# Substitutions in a minibinder against an EVE domain

The starting design was an 82-residue minibinder that lay against an EVE domain from Pseudomonadota, using mainly one strand and two helices. All structures and effects on binding described here were computed, not measured.

Target sequence: MTRYWIAVACYEHVRIGREGGFMQVCHGKATPLKRLREGDIVAYYSPTERLGEKSPCQSFTSIGRVAGGEPYQVHMFDEFYPYRRDVVWFDAQVARLDHCWPD

Starting binder sequence: DDDDDVRVIEVNVNVVRNDGGGTTTTTIIVTMFYPPDDEEDEEELIERIIRALRRFLKILEEPDEPDEELVQIFKALIEALQ

The binder's second strand paired with the target's backbone at Y4 and I6. Its first helix covered target Y45 and F60 and reached R96, L97 and W101, while its second helix rested on target Y4 and I63. Substitutions always refer to the binder, and each variant was made from and compared with the working design, the best up to that point.

## F33N/I73L

Binder F33 lay against target W5, A7, V25 and P32 and shared a backbone hydrogen bond with I6, while binder I73 touched target Y4. With F33N/I73L, affinity was predicted to fall sharply, and the variant was dropped. No reliable pose emerged. Putting a small polar residue on a hydrophobic patch was a plausible cause, although I73L may have contributed.

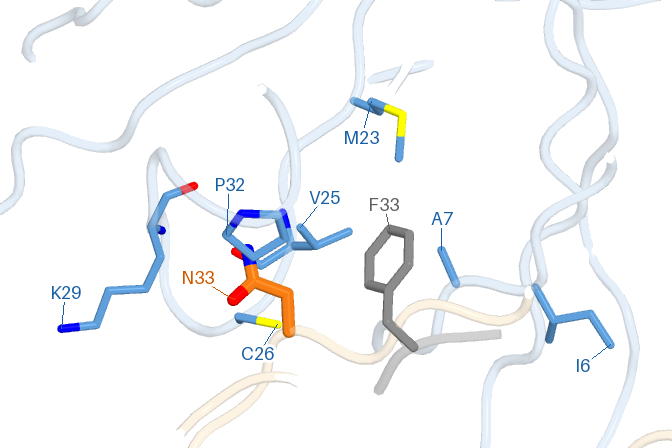
F33N overlaid on the earlier pose, with the old side chain gray, the new one orange, and target residues including A7, V25 and P32 blue. Each close-up shows one of several predicted models, with close polar atoms joined by dashes; the discussion ignores those that don't recur across predictions.

## I29V/R48Y/E62H

Binder I29 touched target R3 and paired with the Y4 backbone, binder R48 grazed target Y45 and Q58, and binder E62 formed a salt bridge with target R96. Our calculations indicated that I29V/R48Y/E62H disfavored complex formation, so the starting design stayed. The variant could not be placed with confidence, leaving no contacts to explain the decline.

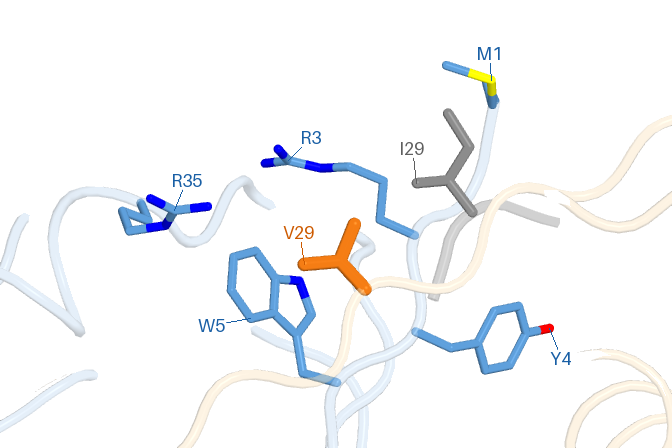
I29V overlaid on the earlier pose, beside target R3, Y4 and W5.

## L60V

Binder L60, in the first helix, only brushed target Q93. Predicted affinity for L60V was improved, and it became the working design. The valine settled against target A95 and the pose shifted: binder F56 gained target S59 and W101, and binder E69 formed a salt bridge with target R65. The shorter side chain may have let the helices seat better.

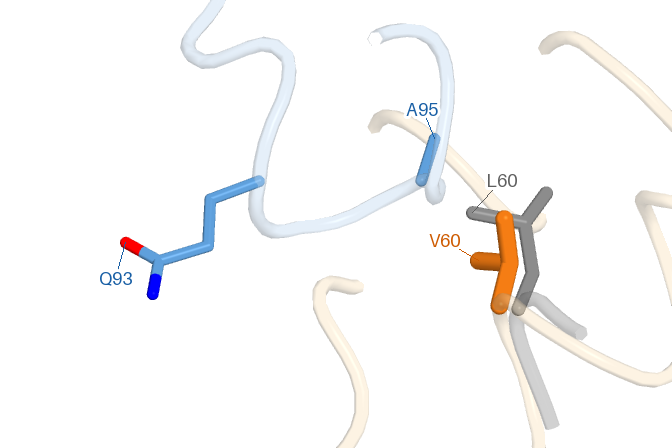
L60V with target Q93 and A95.

## V6I

Binder V6 sat in a loop against target C26 and P32. Under V6I, modelled affinity went down, and valine was retained. Isoleucine kept only a faint contact with target C26, and binder L70 lost target V94. The extra methyl group probably did not fit where valine had nestled.

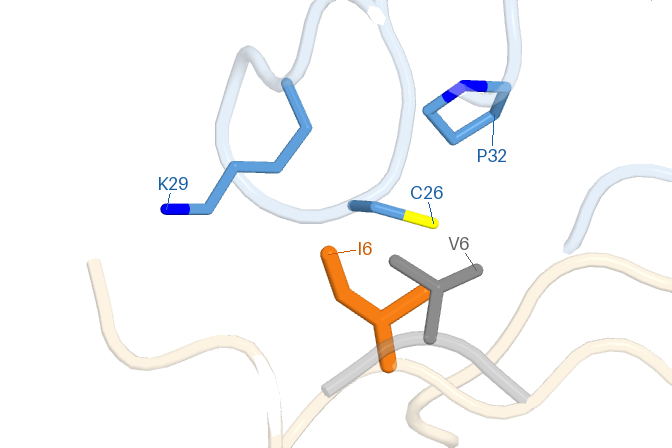
V6I with target C26, K29 and P32.

## V8I/F33Y/R51K

Binder V8 and R51 made marginal contacts with target R35 and D103, respectively. Binder F33 touched target W5 and P32 and paired with the backbone of I6 and V8. Carrying V8I/F33Y/R51K, the binder was expected to attach far less firmly, and the variant was set aside. It had no dependable pose. A tyrosine hydroxyl might have been hard to bury in this nonpolar patch, but its effect was not isolated.

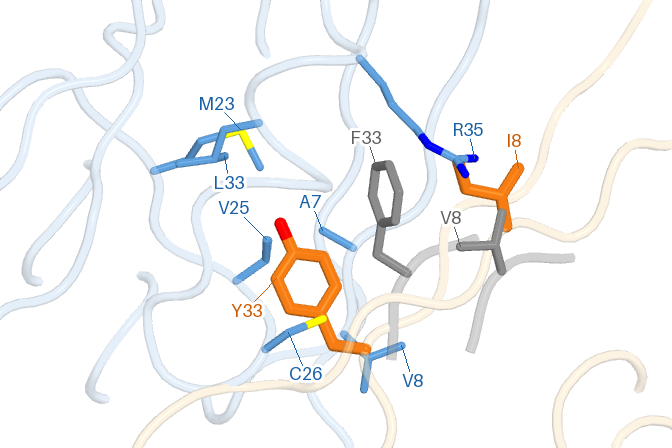
F33Y and V8I overlaid on the earlier pose, near target A7, V8, V25 and R35.

## E39N/R48E

Binder loop residue E39 skimmed target V8 and P47, and binder R48 skimmed target Y45 and Q58. With E39N/R48E, affinity was predicted to decrease, so neither was kept. Binder E48 hydrogen-bonded to target Y45, but N39 found no lasting partner, and binder L70 and F74 lost target V94 and I63, respectively. The new bond apparently did not make up for looser packing of the second helix.

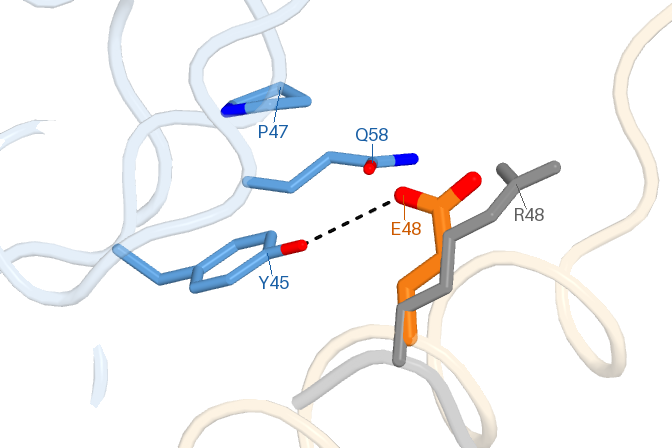
R48E with target Y45, P47 and Q58.

## R55D/L77F

Binder R55 hydrogen-bonded to the backbone of target Q58 and W101, leaned on W101 and formed a salt bridge with D103. Binder L77 touched target I6. Calculations indicated that R55D/L77F disfavored complex formation, and the pair was discarded. Binder F77 reached target Y4, W5, I6, I41 and A43, whereas D55 held no stable contact. Losing the long, positive arginine likely outweighed the added packing.

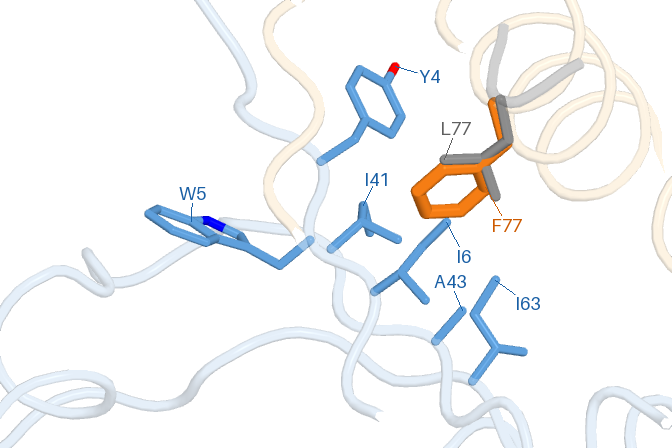
L77F with target Y4, W5, I6, I41 and A43.

## R48E

Binder R48, at the fringe of target Y45 and Q58, was next changed alone. Predicted affinity for R48E was severely compromised, and arginine stayed. No trustworthy pose was obtained. The charge reversal may have been unfavorable on a helix that ran near target D103, though the contacts did not explain why the loss had been milder alongside E39N.

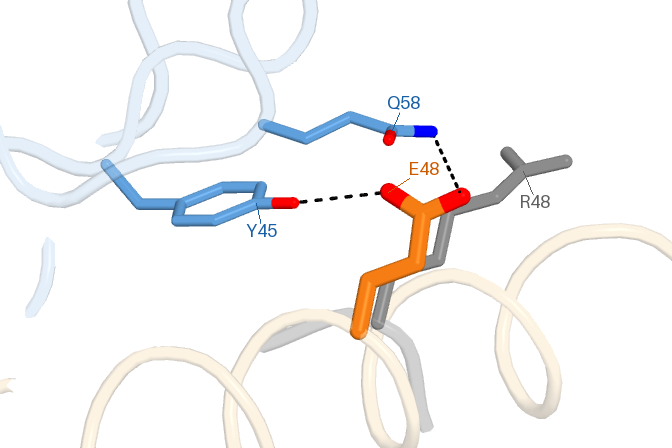
R48E with target Y45 and Q58.

## A52I

Binder A52 faced target Y45 and F60 from the first helix. Under A52I, computed affinity went down steeply, and the working design was unchanged. The variant's placement was uncertain. Alanine probably allowed the helix to approach the two aromatic rings closely, leaving little room for a branched side chain.

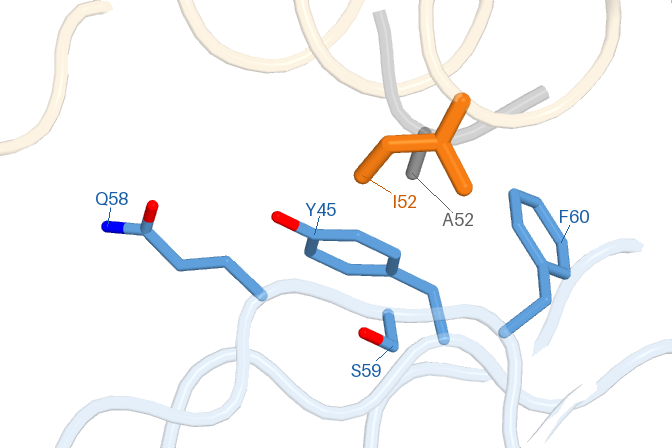
A52I with target Y45, Q58, S59 and F60.

## I28A/I29T/F33I

In the binder's pairing strand, I28 touched target Y4, I29 bonded to that residue's backbone, and F33 lay on target W5 and P32. Carrying I28A/I29T/F33I, the binder was predicted to attach more firmly, and all three were carried forward.

The substituted positions kept their contacts. Binder V30, L70 and F74 gained target Y4, while the F56 and E69 contacts acquired with L60V disappeared. Smaller side chains may have let the binder close around target Y4 while position 33 stayed hydrophobic, but no single substitution could be credited.

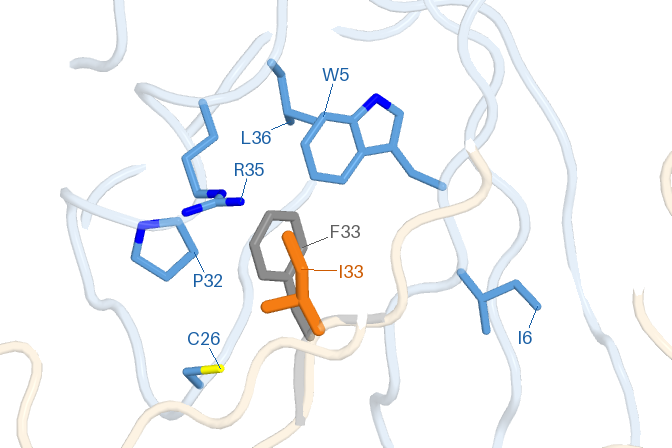
F33I with target W5, I6 and P32.

## L77M

Binder L77, in the second helix, now made only slight contact with target I6. With L77M, affinity was expected to decrease, and leucine remained. Methionine merely grazed target Y4 and I6. Binder F74 gained target I63, but both it and binder L70 left target Y4, and binder V6 lost target K29. The longer side chain may have disturbed the packing around Y4.

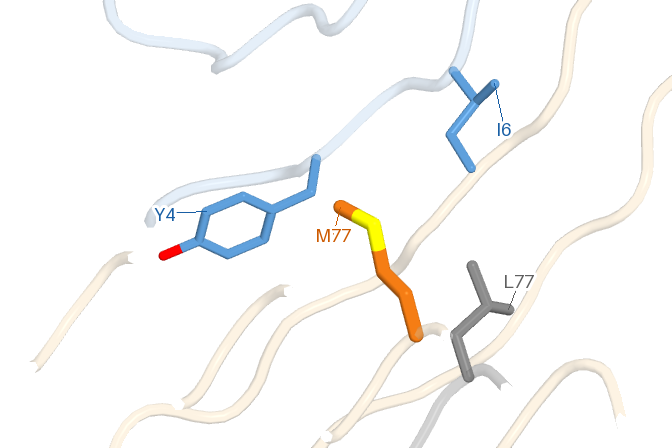
L77M with target Y4 and I6.

## M32V

Binder M32 rested on target I6 from the pairing strand. Our calculations indicated that M32V favored complex formation, and it joined the working design. Valine kept the I6 contact, and binder I33 gained target V25, although binder F74 lost target Y4. A β-branched residue, well suited to strands, may have steadied the pairing.

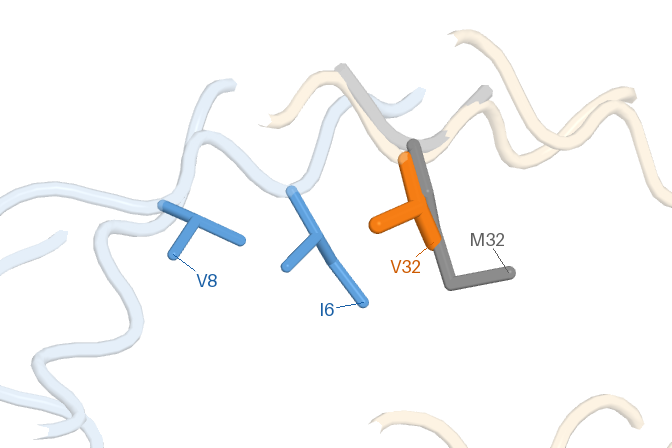
M32V with target I6 and V8.

## P35W/I49V/D67P

Binder loop residues P35 and D67 touched target C26 and, faintly, Q93, respectively. Binder I49 lay against target Y45 and F60. Modelled affinity for P35W/I49V/D67P was heavily compromised, and the variant was dropped. The tryptophan spread over target C26, H27 and K29, but the valine lost target F60 and the new proline had no persistent contact. Binder V6 and I33 also lost target K29 and V25, respectively. Crowding by tryptophan and thinner helix packing could both have contributed.

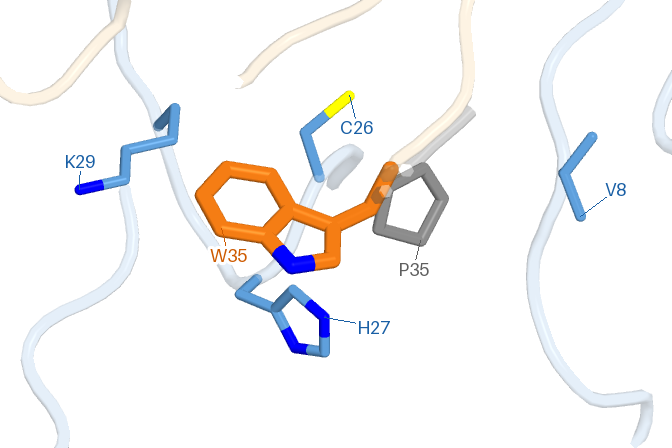
P35W with target V8, C26, H27 and K29.

## R48E in the M32V background

Binder R48 still only brushed target Y45 and Q58. Under R48E, predicted affinity went down sharply, and the substitution was not kept. Glutamate hydrogen-bonded to target Y45, binder R55 stopped packing against target W101, and binder E69 traded a hydrogen bond with target Y4 for a salt bridge with R65. The result suggested that charge at position 48 mattered more than arginine's sparse contacts implied.

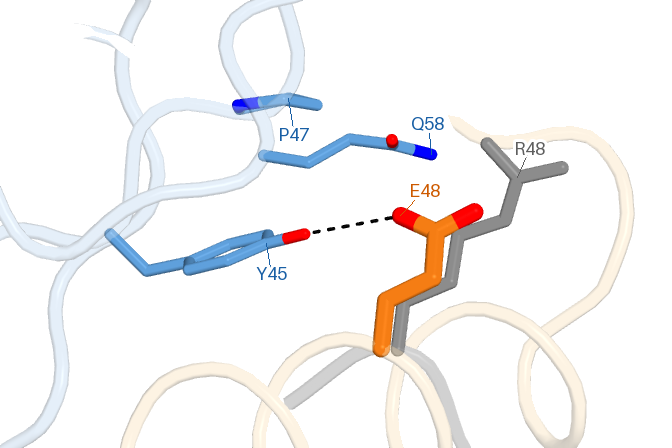
R48E with target Y45, P47 and Q58.

## V32I/P63R

Binder V32 touched target I6, while binder P63, in the loop between the helices, had no regular partner. Carrying V32I/P63R, the binder was expected to attach more firmly, and this became the working design. Binder I32 stayed on target I6, and R63 hydrogen-bonded to the backbone of target V94. Binder R48 and R51 gained salt bridges with target D103, though binder I49 lost target F60. The added polar contacts plausibly helped, but the two substitutions were not separated.

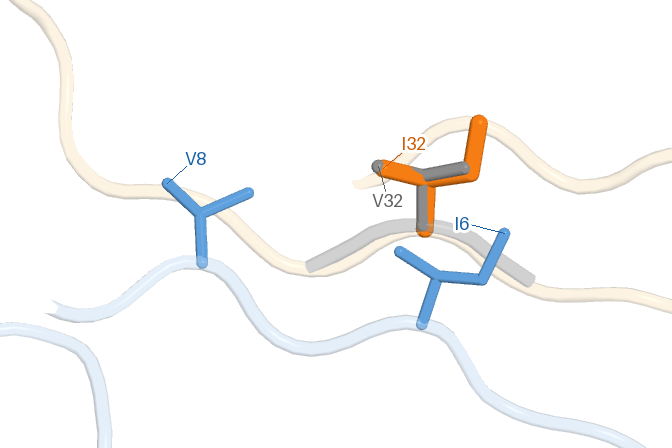
V32I with target I6 and V8.

## I32V/L70I

Binder I32 lay on target I6, and binder L70 on target Y4 and I63. With I32V/L70I, affinity was predicted to drop greatly, so neither was adopted. Valine still touched target I6, but I70 moved to target F90 and V94. The binder's strand gained backbone bonds with target T2, while binder E10 lost its salt bridge with target R35. Since valine had served at position 32 before, displacement of the second helix by L70I seemed the likelier cause.

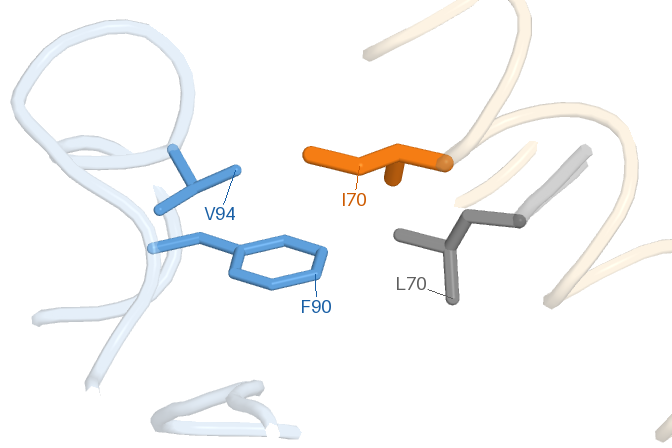
L70I with target F90 and V94, the old binder overlaid on the new pose.

## A52D

Binder A52 was tucked against target Y45, S59 and F60. Calculations indicated that A52D disfavored complex formation, and alanine stayed. Aspartate hydrogen-bonded to target Y45 and touched Q58 but no longer reached F60. Binder L45 lost target Y45, and binder R48 lost its bridge to target D103. As with isoleucine, a larger side chain appeared to fit this tight spot poorly.

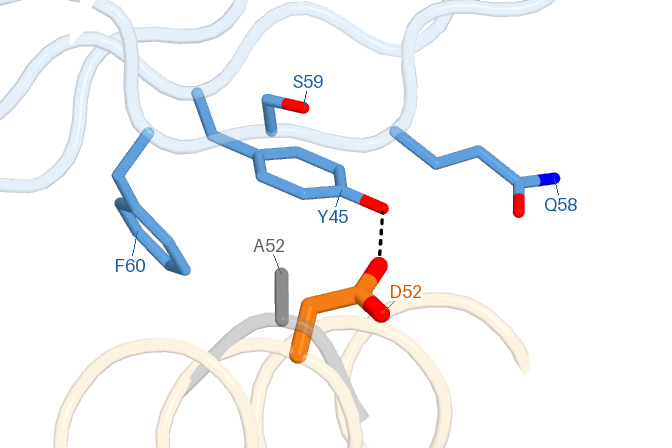
A52D with target Y45, Q58, S59 and F60.

## I49L

Binder I49 leaned on target Y45 from the first helix. Predicted affinity for I49L was essentially unaltered, and the working design stood. Leucine touched both target Y45 and F60, but the added contact brought no clear benefit, suggesting that either hydrophobic isomer filled the space adequately.

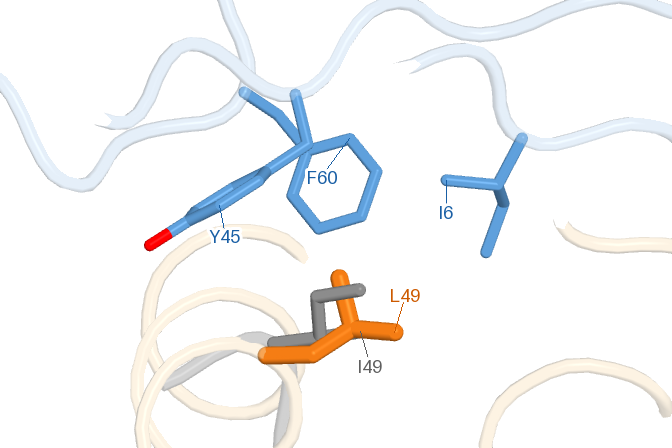
I49L with target I6, Y45 and F60.

## The final design and what the target favored

The best design overall was the one reached with V32I/P63R. It carried I28A/I29T/M32I/F33I/L60V/P63R relative to the start and was predicted to bind far better, with a confidently modelled interface.

Final binder sequence: DDDDDVRVIEVNVNVVRNDGGGTTTTTATVTIIYPPDDEEDEEELIERIIRALRRFLKIVEERDEPDEELVQIFKALIEALQ

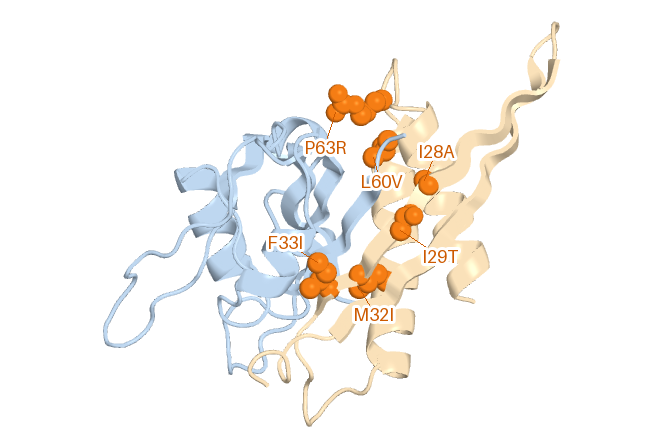
The final complex, with the target pale blue, the binder pale orange and side chains that differ from the start as orange spheres.

The predictions favored a binder strand, at positions 29 to 33, paired with the backbone of target Y4, I6 and V8. Valine or isoleucine suited binder position 32, and position 33 did best with a nonpolar side chain against target W5, V25 and P32. Asparagine and tyrosine there appeared only in poorly performing combinations.

On the binder's first helix, the predictions favored alanine at 52 and isoleucine or leucine at 49, facing target Y45 and F60, along with valine at 60. Arginines at binder positions 48, 51 and 55 complemented target D103, and one at 63 reached the backbone of target V94. Binder V6, L70 and L77 were best left in place, though L70 was never changed alone.

The changes to avoid, by these predictions, were negative charge at binder position 48 and probably 55, added bulk at 6 or 52, and new contacts bought at the expense of packing around target Y4.